The target is the archaeal large ribosomal subunit protein uL23: MKDYDVLINPLTTEKSVRLMESQNKLVFVVSPKSTKLEVKKAVETMFNVKVEKVNTQIQKGRKVALITLGADFSAMDIATKLGIL

The starting binder, a nanobody numbered sequentially along its chain, was: QVQLQESGGGLVQAGDSLRLSCAASGRTSNIKIMGWFRQAPGKEREFVAGILVSIGGTHYADFVKGRFTISRDNVKNTVYLQMNSLKPEDTAVYYCAAARLFLAVLDVSDVDYWGQGTQVTVSS

Folding the sequences together gives this model.
């Protein structure tokens, strides 16, 4: 699955911002057919970062990925560069 | 196939404002970011501003310094660049751009679709 087919859009809720700040996590709506490994690869390629962990869950009928970045990378910095903060 | 059509360029004096428009048509469903680049004579094409299509998040090059604002009309599938306090240094061809990847740093090589460009000329 192509990277642009995996990541659909970031979530910018207050809860997502707290996760970025407190736990170094990005939160994305992802393709329902994507695997955790595909999500990890897509994020690492698009943002030139290391992903430590991916968790997925269903929110309001959408597959959502919580993506923990490696300690050398900042979820807040990436979100700022994308203009989502 | 995505087609981008710019409009709104022209000749203005320093301190003036212009609003550029870019209408997207075709298979736009996978477009994640739309934005603007510019190219002055003898220089490389450089990023100006970008907007996330799904949520409206924006990013600006440092030289913008609050003078330009990017926005999007979701219904018309159109992106605007409001350029205020124009300087002669802003003289360039402005290109609408669209990409299918979320980008932390926009680069010319990441752009999937380009418009034909619209000339902006700012005289002193």
């Amino acid at each position: 699955m192509k990277d642009y087919d995996v990541l659909i859009n970031p979530l910018t809720t207050e809860k997502s911002v707290r996760l970025m700040e407190s736990q170094n996590k990005l939160v994305f709506v992802v393709s329902p057919k994507s695997t955790k490994l595909e999500v990890k690869k897509a994020v690492e390629t698009m943002f030139n970062v290391k992903v430590e962990k991916v968790n997925t869950q269903i929110q309001k009928g959408r597959k959502v990925a919580l993506i923990t970045l490696g300690a050398d990378f900042s979820a807040m910095d990436i979100a700022t560069k994308l203009g989502i903060l | 196939q995505v087609q981008l059509q710019e409009s709104g360029g022209g000749l203005v004096q320093a301190g003036d404002s212009l609003r550029l428009s870019c209408a997207a048509s075709g298979r736009t469903s996978n477009i994640k970011i739309m934005g603007w680049f510019r190219q002055a004579p003898g220089k490389e094409r450089e990023f100006v501003a970008g907007i996330l299509v799904s949520i409206g998040g924006t990013h600006y090059a440092d030289f913008v310094k609050g003078r330009f604002t990017i926005s999007r009309d979701n219904v018309k599938n159109t992106v605007y660049l409001q350029m205020n306090s124009l300087k002669p240094e802003d003289t360039a061809v402005y290109y609408c751009a669209a990409a299918r990847l979320f980008l932390a740093v926009l680069d010319v090589s990441d752009v999937d679709y380009w418009g034909q460009g619209t000339q902006v000329t700012v005289s002193s």

All structures, and all gains, losses and ties in binding, are computational estimates rather than measurements.

The first design carried L103→V in CDR3. The starting nanobody had no reliable pose, so L103 had no contacts to assign. The modelled interface was plausibly as stable as before. The shorter side chain left the pose just as uncertain, and the starting sequence remained the reference.

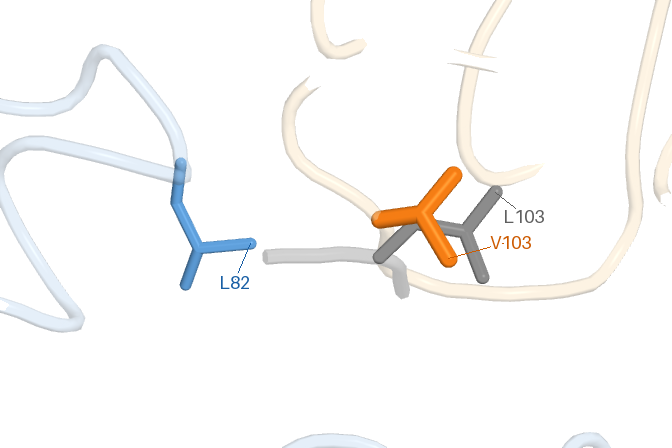
L103→V near target L82, with the old side chain in gray, the new one in orange and target residues in blue. Here and below, any dashes link polar atoms that lie close in one sampled model; only those that persist from model to model count as bonds in the text.

The next design combined I55→P in CDR2 with L101→R and L103→V in CDR3, again with no known contacts to lose. It was predicted to stick better and became the reference. A defined pose emerged, with P55 against target P10 and I84, R101 against target M46, and V103 grazing target L82. Proline may have stiffened CDR2, and arginine can pack through its long aliphatic stem, but their shares could not be separated.

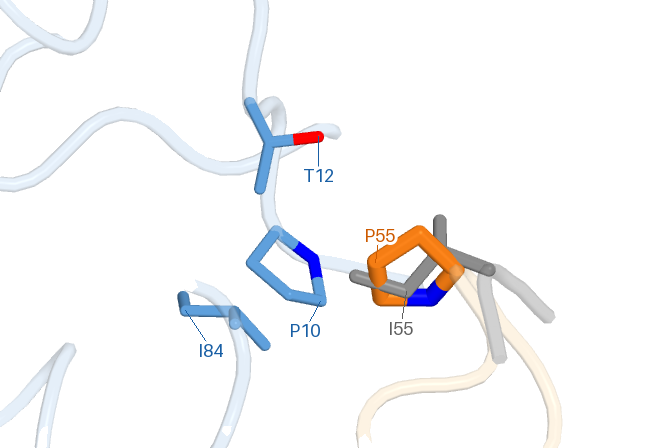
I55→P with target P10, T12 and I84.

K32→L in CDR1 came with A104→V in CDR3. K32 had hydrogen-bonded to the backbone of target Y4 and L7 and packed on Y4, while A104 lay against target K81. The predicted effect on binding was strongly negative, and the pose became uncertain. Leucine cannot make lysine's side-chain hydrogen bonds, a likely cost, though the valine may also have contributed.

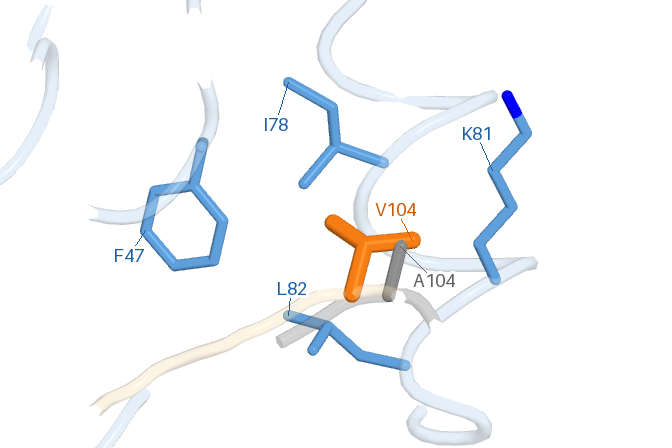
A104→V laid onto the reference pose, with target F47, I78, K81 and L82.

In CDR2, S54→G was paired with G57→F. S54 had rested on target N9, and G57 had just brushed target L82 and G83. This binder was expected to bind far less avidly than the reference, and it had no dependable pose. Removing the serine may have loosened the loop, or the phenyl ring may have crowded it.

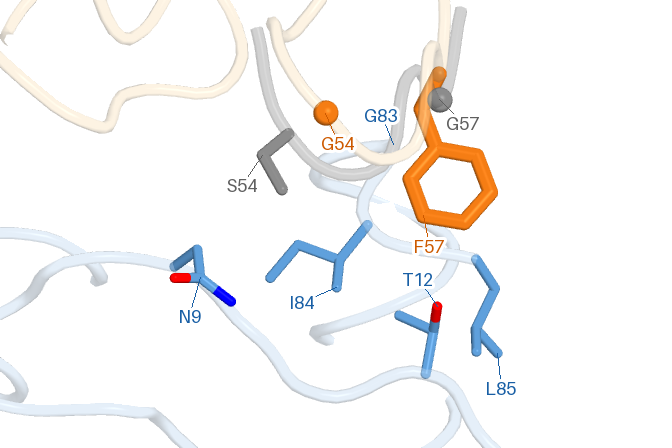
G57→F and S54→G with target N9, T12, G83, I84 and L85.

P55→I restored the original residue, alongside L106→P in CDR3. P55 had covered target P10 and I84, whereas L106 had no persistent contact. The modelled interface was about as stable as before, and neither mutation was kept. I55 touched only I84, and P106 stayed off the target. Elsewhere, binder R101 gained contact with target Y4 and binder F102 lost target L7. Proline at 55 therefore seemed dispensable for the pose.

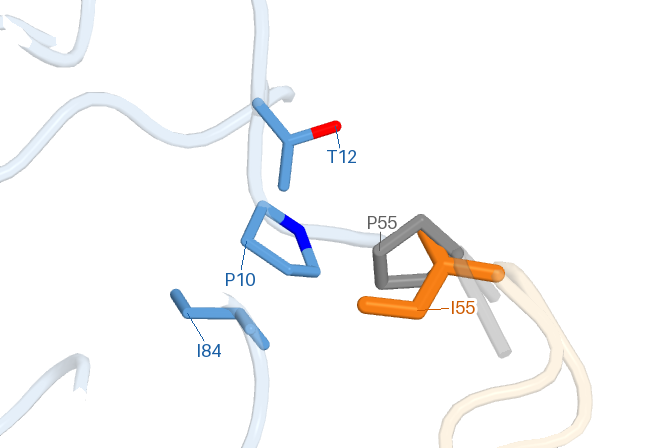
P55→I with target P10, T12 and I84.

CDR3 then received R100→W, F102→Y and A104→W. R100 had both hydrogen-bonded to and packed on target Y4, and A104 had touched target K81. F102 had occupied a hydrophobic patch formed by target L7, I8, P10, F28, M46 and F47. The binder was predicted to stick far worse than the reference, with no trustworthy pose. Burying a hydroxyl in that patch could be costly, as could losing the arginine or accommodating two indoles.

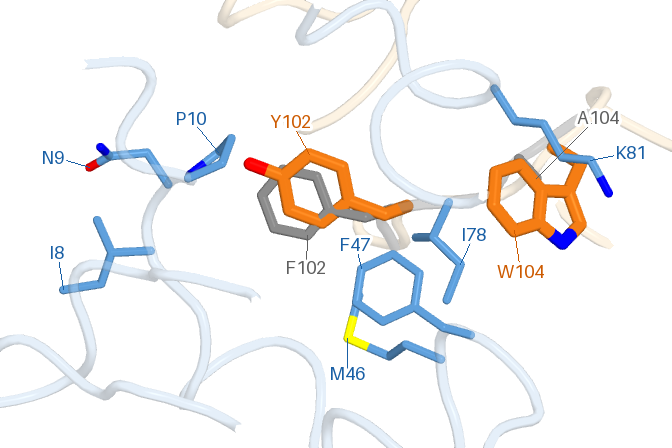
F102→Y and A104→W with target I8, N9, P10, M46, F47, I78 and K81.

G57→V and R100→Q altered the glycine skimming target L82 and G83 and the arginine holding target Y4. The computed effect on binding was negative, and the pose was no longer well defined. Glutamine can hydrogen-bond but lacks arginine's reach and charge, and a β-branched valine may fit poorly where the loop had glycine.

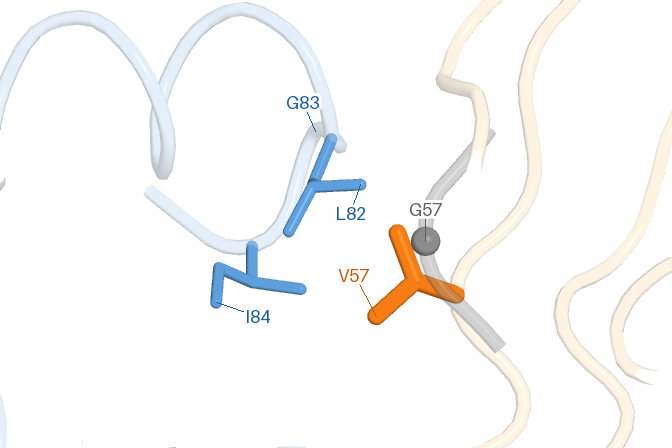
G57→V with target L82, G83 and I84.

G57→I changed the same lightly touching position, this time with R101→E, whose arginine had lain on target M46. This design was expected to bind less avidly than the reference and could not be placed with confidence. β-branching at 57 was again a suspect, but so was the shorter, oppositely charged side chain at 101.

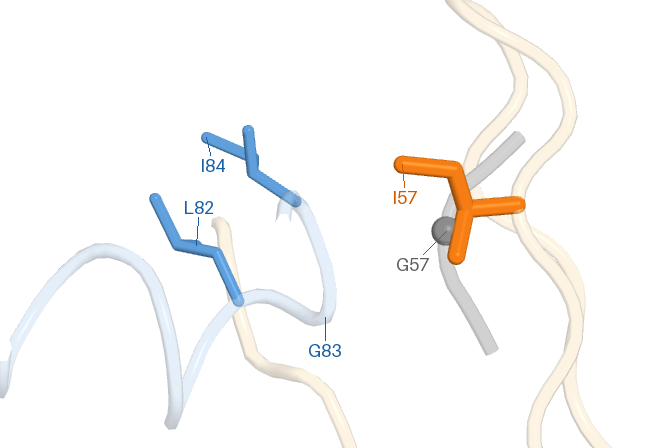
G57→I with target L82, G83 and I84.

R101→M and F102→I replaced the arginine on target M46 and the ring in the hydrophobic patch. The modelled interface was much less stable, and its geometry was uncertain. Both new residues were hydrophobic, which suggested that greasiness alone was insufficient here. The ring's shape, the guanidinium group or both may have been missed.

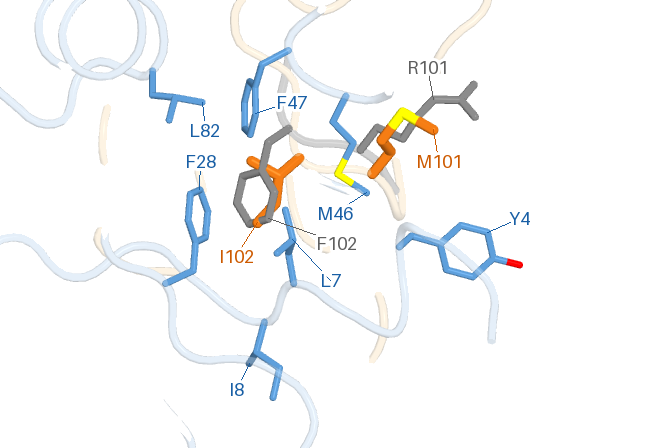
F102→I and R101→M with target Y4, L7, I8, F28, M46, F47 and L82.

K32→I and A104→E revisited the lysine bonded to the backbone of target Y4 and L7, and the alanine beside target K81. The binder was predicted to stick far worse, with no convincing pose. Isoleucine, like leucine, had no donor for those backbone bonds. The glutamate might have paired with K81, but target D77 was also nearby and may have repelled it.

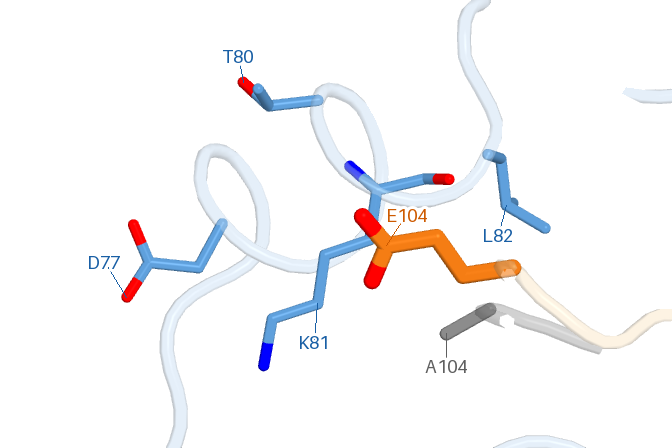
A104→E laid onto the reference pose, with target D77, T80, K81 and L82.

F102→L was tested alone, changing the residue that spanned target L7, I8, P10, F28, M46 and F47. Its predicted effect on binding was negative, and the pose lost its definition. Here the loss could be assigned to one position. Leucine kept the hydrophobic character, but it is smaller and not flat, and probably filled the patch less completely.

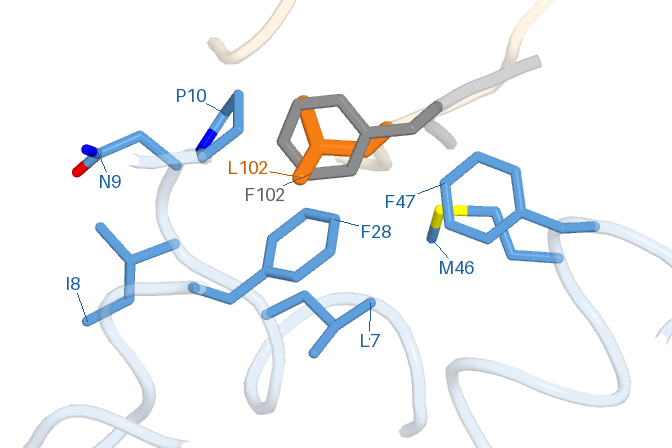
F102→L with target L7, I8, N9, P10, F28, M46 and F47.

H59→L in CDR2 accompanied F102→I. H59 had made only glancing contact with target K81, while F102 filled the hydrophobic patch. This binder was expected to bind far less avidly than the reference and had no reliable pose. Given the leucine result at 102, losing the ring was the likelier cause, although H59→L was never tested separately.

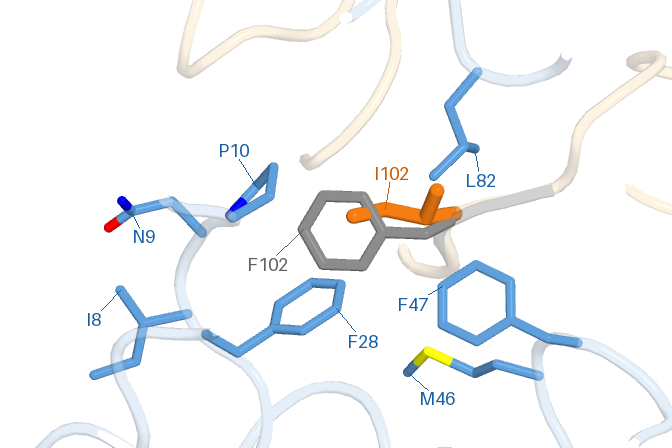
F102→I laid onto the reference pose, with target I8, N9, P10, F28, M46, F47 and L82.

I33→T in CDR1 was combined with A104→K. I33 had no lasting target contact, and A104 had leaned on target K81. The modelled interface was plausibly more stable, and this design became the reference. T33 remained off the target, while K104 packed on target L82 and G83 and made a main-chain hydrogen bond with L82. Binder R101 gained a hydrogen bond to the backbone of target M46, and binder F102 lost target I8. A main-chain bond needs no particular side chain, so CDR3 had probably settled differently, and either mutation could have helped it do so.

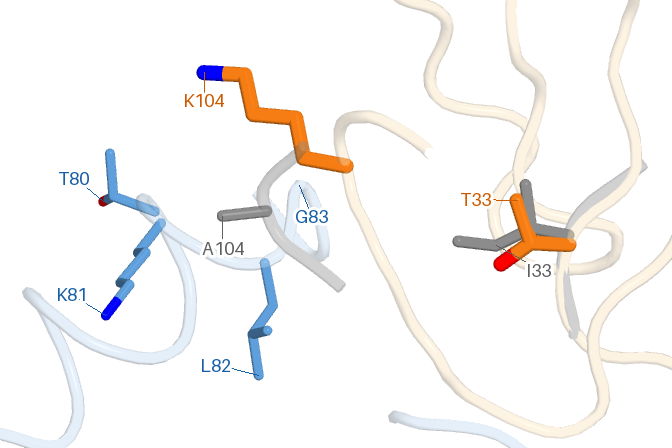
A104→K and I33→T, with the old binder laid onto the new pose beside target T80, K81, L82 and G83.

S54→G was next paired with R101→S. S54 now only grazed target N9 and P10, while R101 packed on target M46 and bonded to its backbone. The binder was predicted to stick far worse than the reference, and its pose was unresolved. Serine was probably too short to replace arginine, though glycine at 54 had now featured in two large predicted losses.

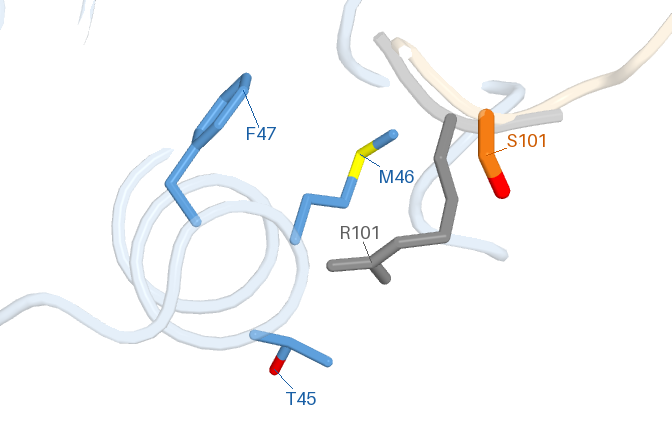
R101→S with target T45, M46 and F47.

N30→S in CDR1 came with G57→N. N30 had packed on target Y4 and hydrogen-bonded to target D5, and G57 had no consistent contact in this reference. The computed effect on binding was positive, making this the new reference. S30 kept Y4 but gave up D5, N57 hydrogen-bonded to the backbone of target G83, and binder S54 settled against target N9. Asparagine is polar and tolerates glycine-like backbone angles, which may explain why it fitted where designs with phenylalanine, valine or isoleucine had fared poorly. Its contribution was not isolated, however.

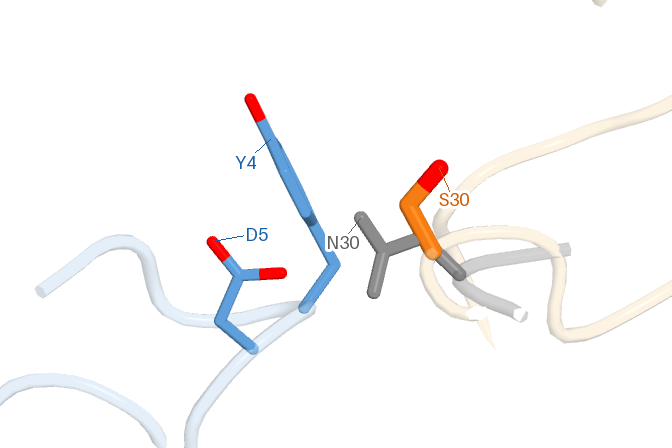
N30→S with target Y4 and D5.

R100→I, F102→Y and K104→D were then made together. R100 had held target Y4, and F102 now contacted target L7, N9, P10, F28, M46 and L82. K104 packed on target G83, its main-chain bond now going to target K81. The design was expected to bind far less avidly, and no firm pose remained. It removed two positive charges, added an acid and put a hydroxyl into the hydrophobic patch, any of which could have hurt.

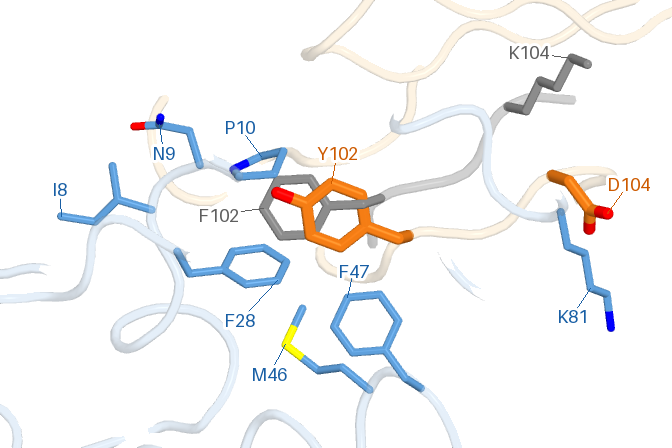
F102→Y and K104→D with target I8, N9, P10, F28, M46, F47 and K81.

K32→R and R101→I changed two residues that hydrogen-bonded to the target's backbone, K32 at Y4 and L7, and R101 at M46. The modelled interface was much less stable, with an uncertain pose. Isoleucine could not supply the side-chain bond to M46. Arginine at 32 preserved the charge, but its broad guanidinium may not have fitted where lysine's compact amine did.

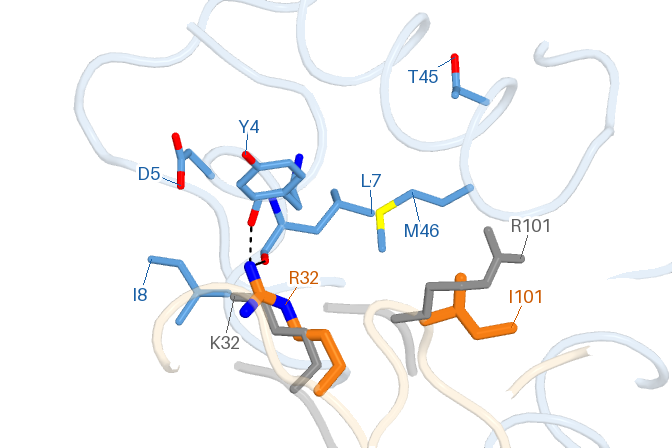
K32→R and R101→I with target Y4, D5, L7, I8, T45 and M46.

R27→Y, alone in CDR1, replaced an arginine that had formed a salt bridge with target D5. The binder was predicted to stick better and became the reference. Y27 hydrogen-bonded to the same aspartate. The contacts did not explain the gain, although an exposed salt bridge is often worth little and the more rigid tyrosine may have cost less to order.

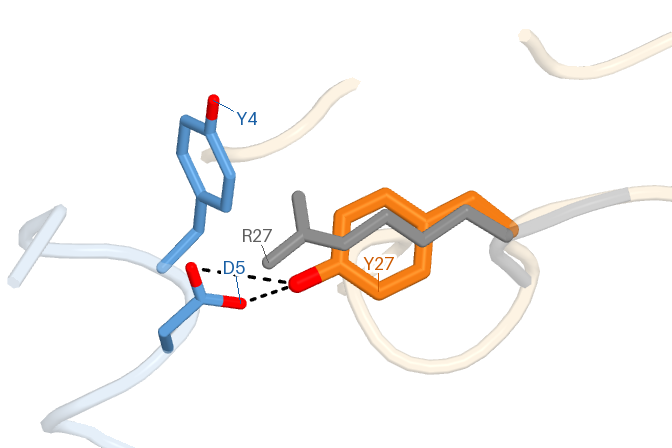
R27→Y with target Y4 and D5.

That design was the best overall, with a confidently modelled interface and far better predicted binding than the start. It carried R27→Y, N30→S, I33→T, I55→P, G57→N, L101→R, L103→V and A104→K.

Its sequence was: QVQLQESGGGLVQAGDSLRLSCAASGYTSSIKTMGWFRQAPGKEREFVAGILVSPGNTHYADFVKGRFTISRDNVKNTVYLQMNSLKPEDTAVYYCAAARRFVKVLDVSDVDYWGQGTQVTVSS

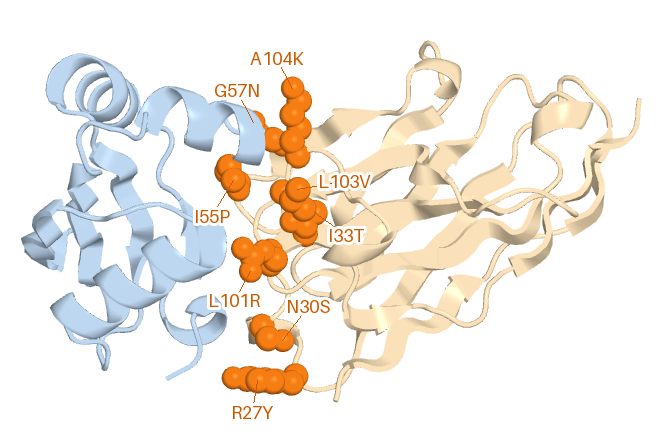
The final complex, with the target in pale blue, the binder in pale orange and side chains that differ from the start as orange spheres.

For this target, the predictions favored a hydrophobic anchor surrounded by hydrogen bonds, many of them to the target's backbone. The anchor was binder F102, seated among target L7, I8, N9, P10, F28, M46, F47 and L82. Leucine there was worse on its own, and every design with isoleucine or tyrosine lost heavily.

Around it, the models favored long, basic side chains on the binder: K32 for the backbone of target Y4, L7 and I8, R100 for target Y4, and R101 for target M46. Every design replacing one of these was predicted to bind worse, though always with other mutations present. Lysine also suited binder position 104, beside target K81 and G83, where acids, valine and tryptophan appeared only in losing designs.

At the edges, the predictions preferred binder Y27 over arginine against target D5, and accommodated S30 on target Y4. In CDR2 they favored keeping S54 on target N9, allowed proline or isoleucine at 55 against target I84, and supported N57 for the backbone of target G83. They argued against glycine at 54, bulky or branched hydrophobes at 57, and trading the polar contacts around F102 for more hydrophobic surface.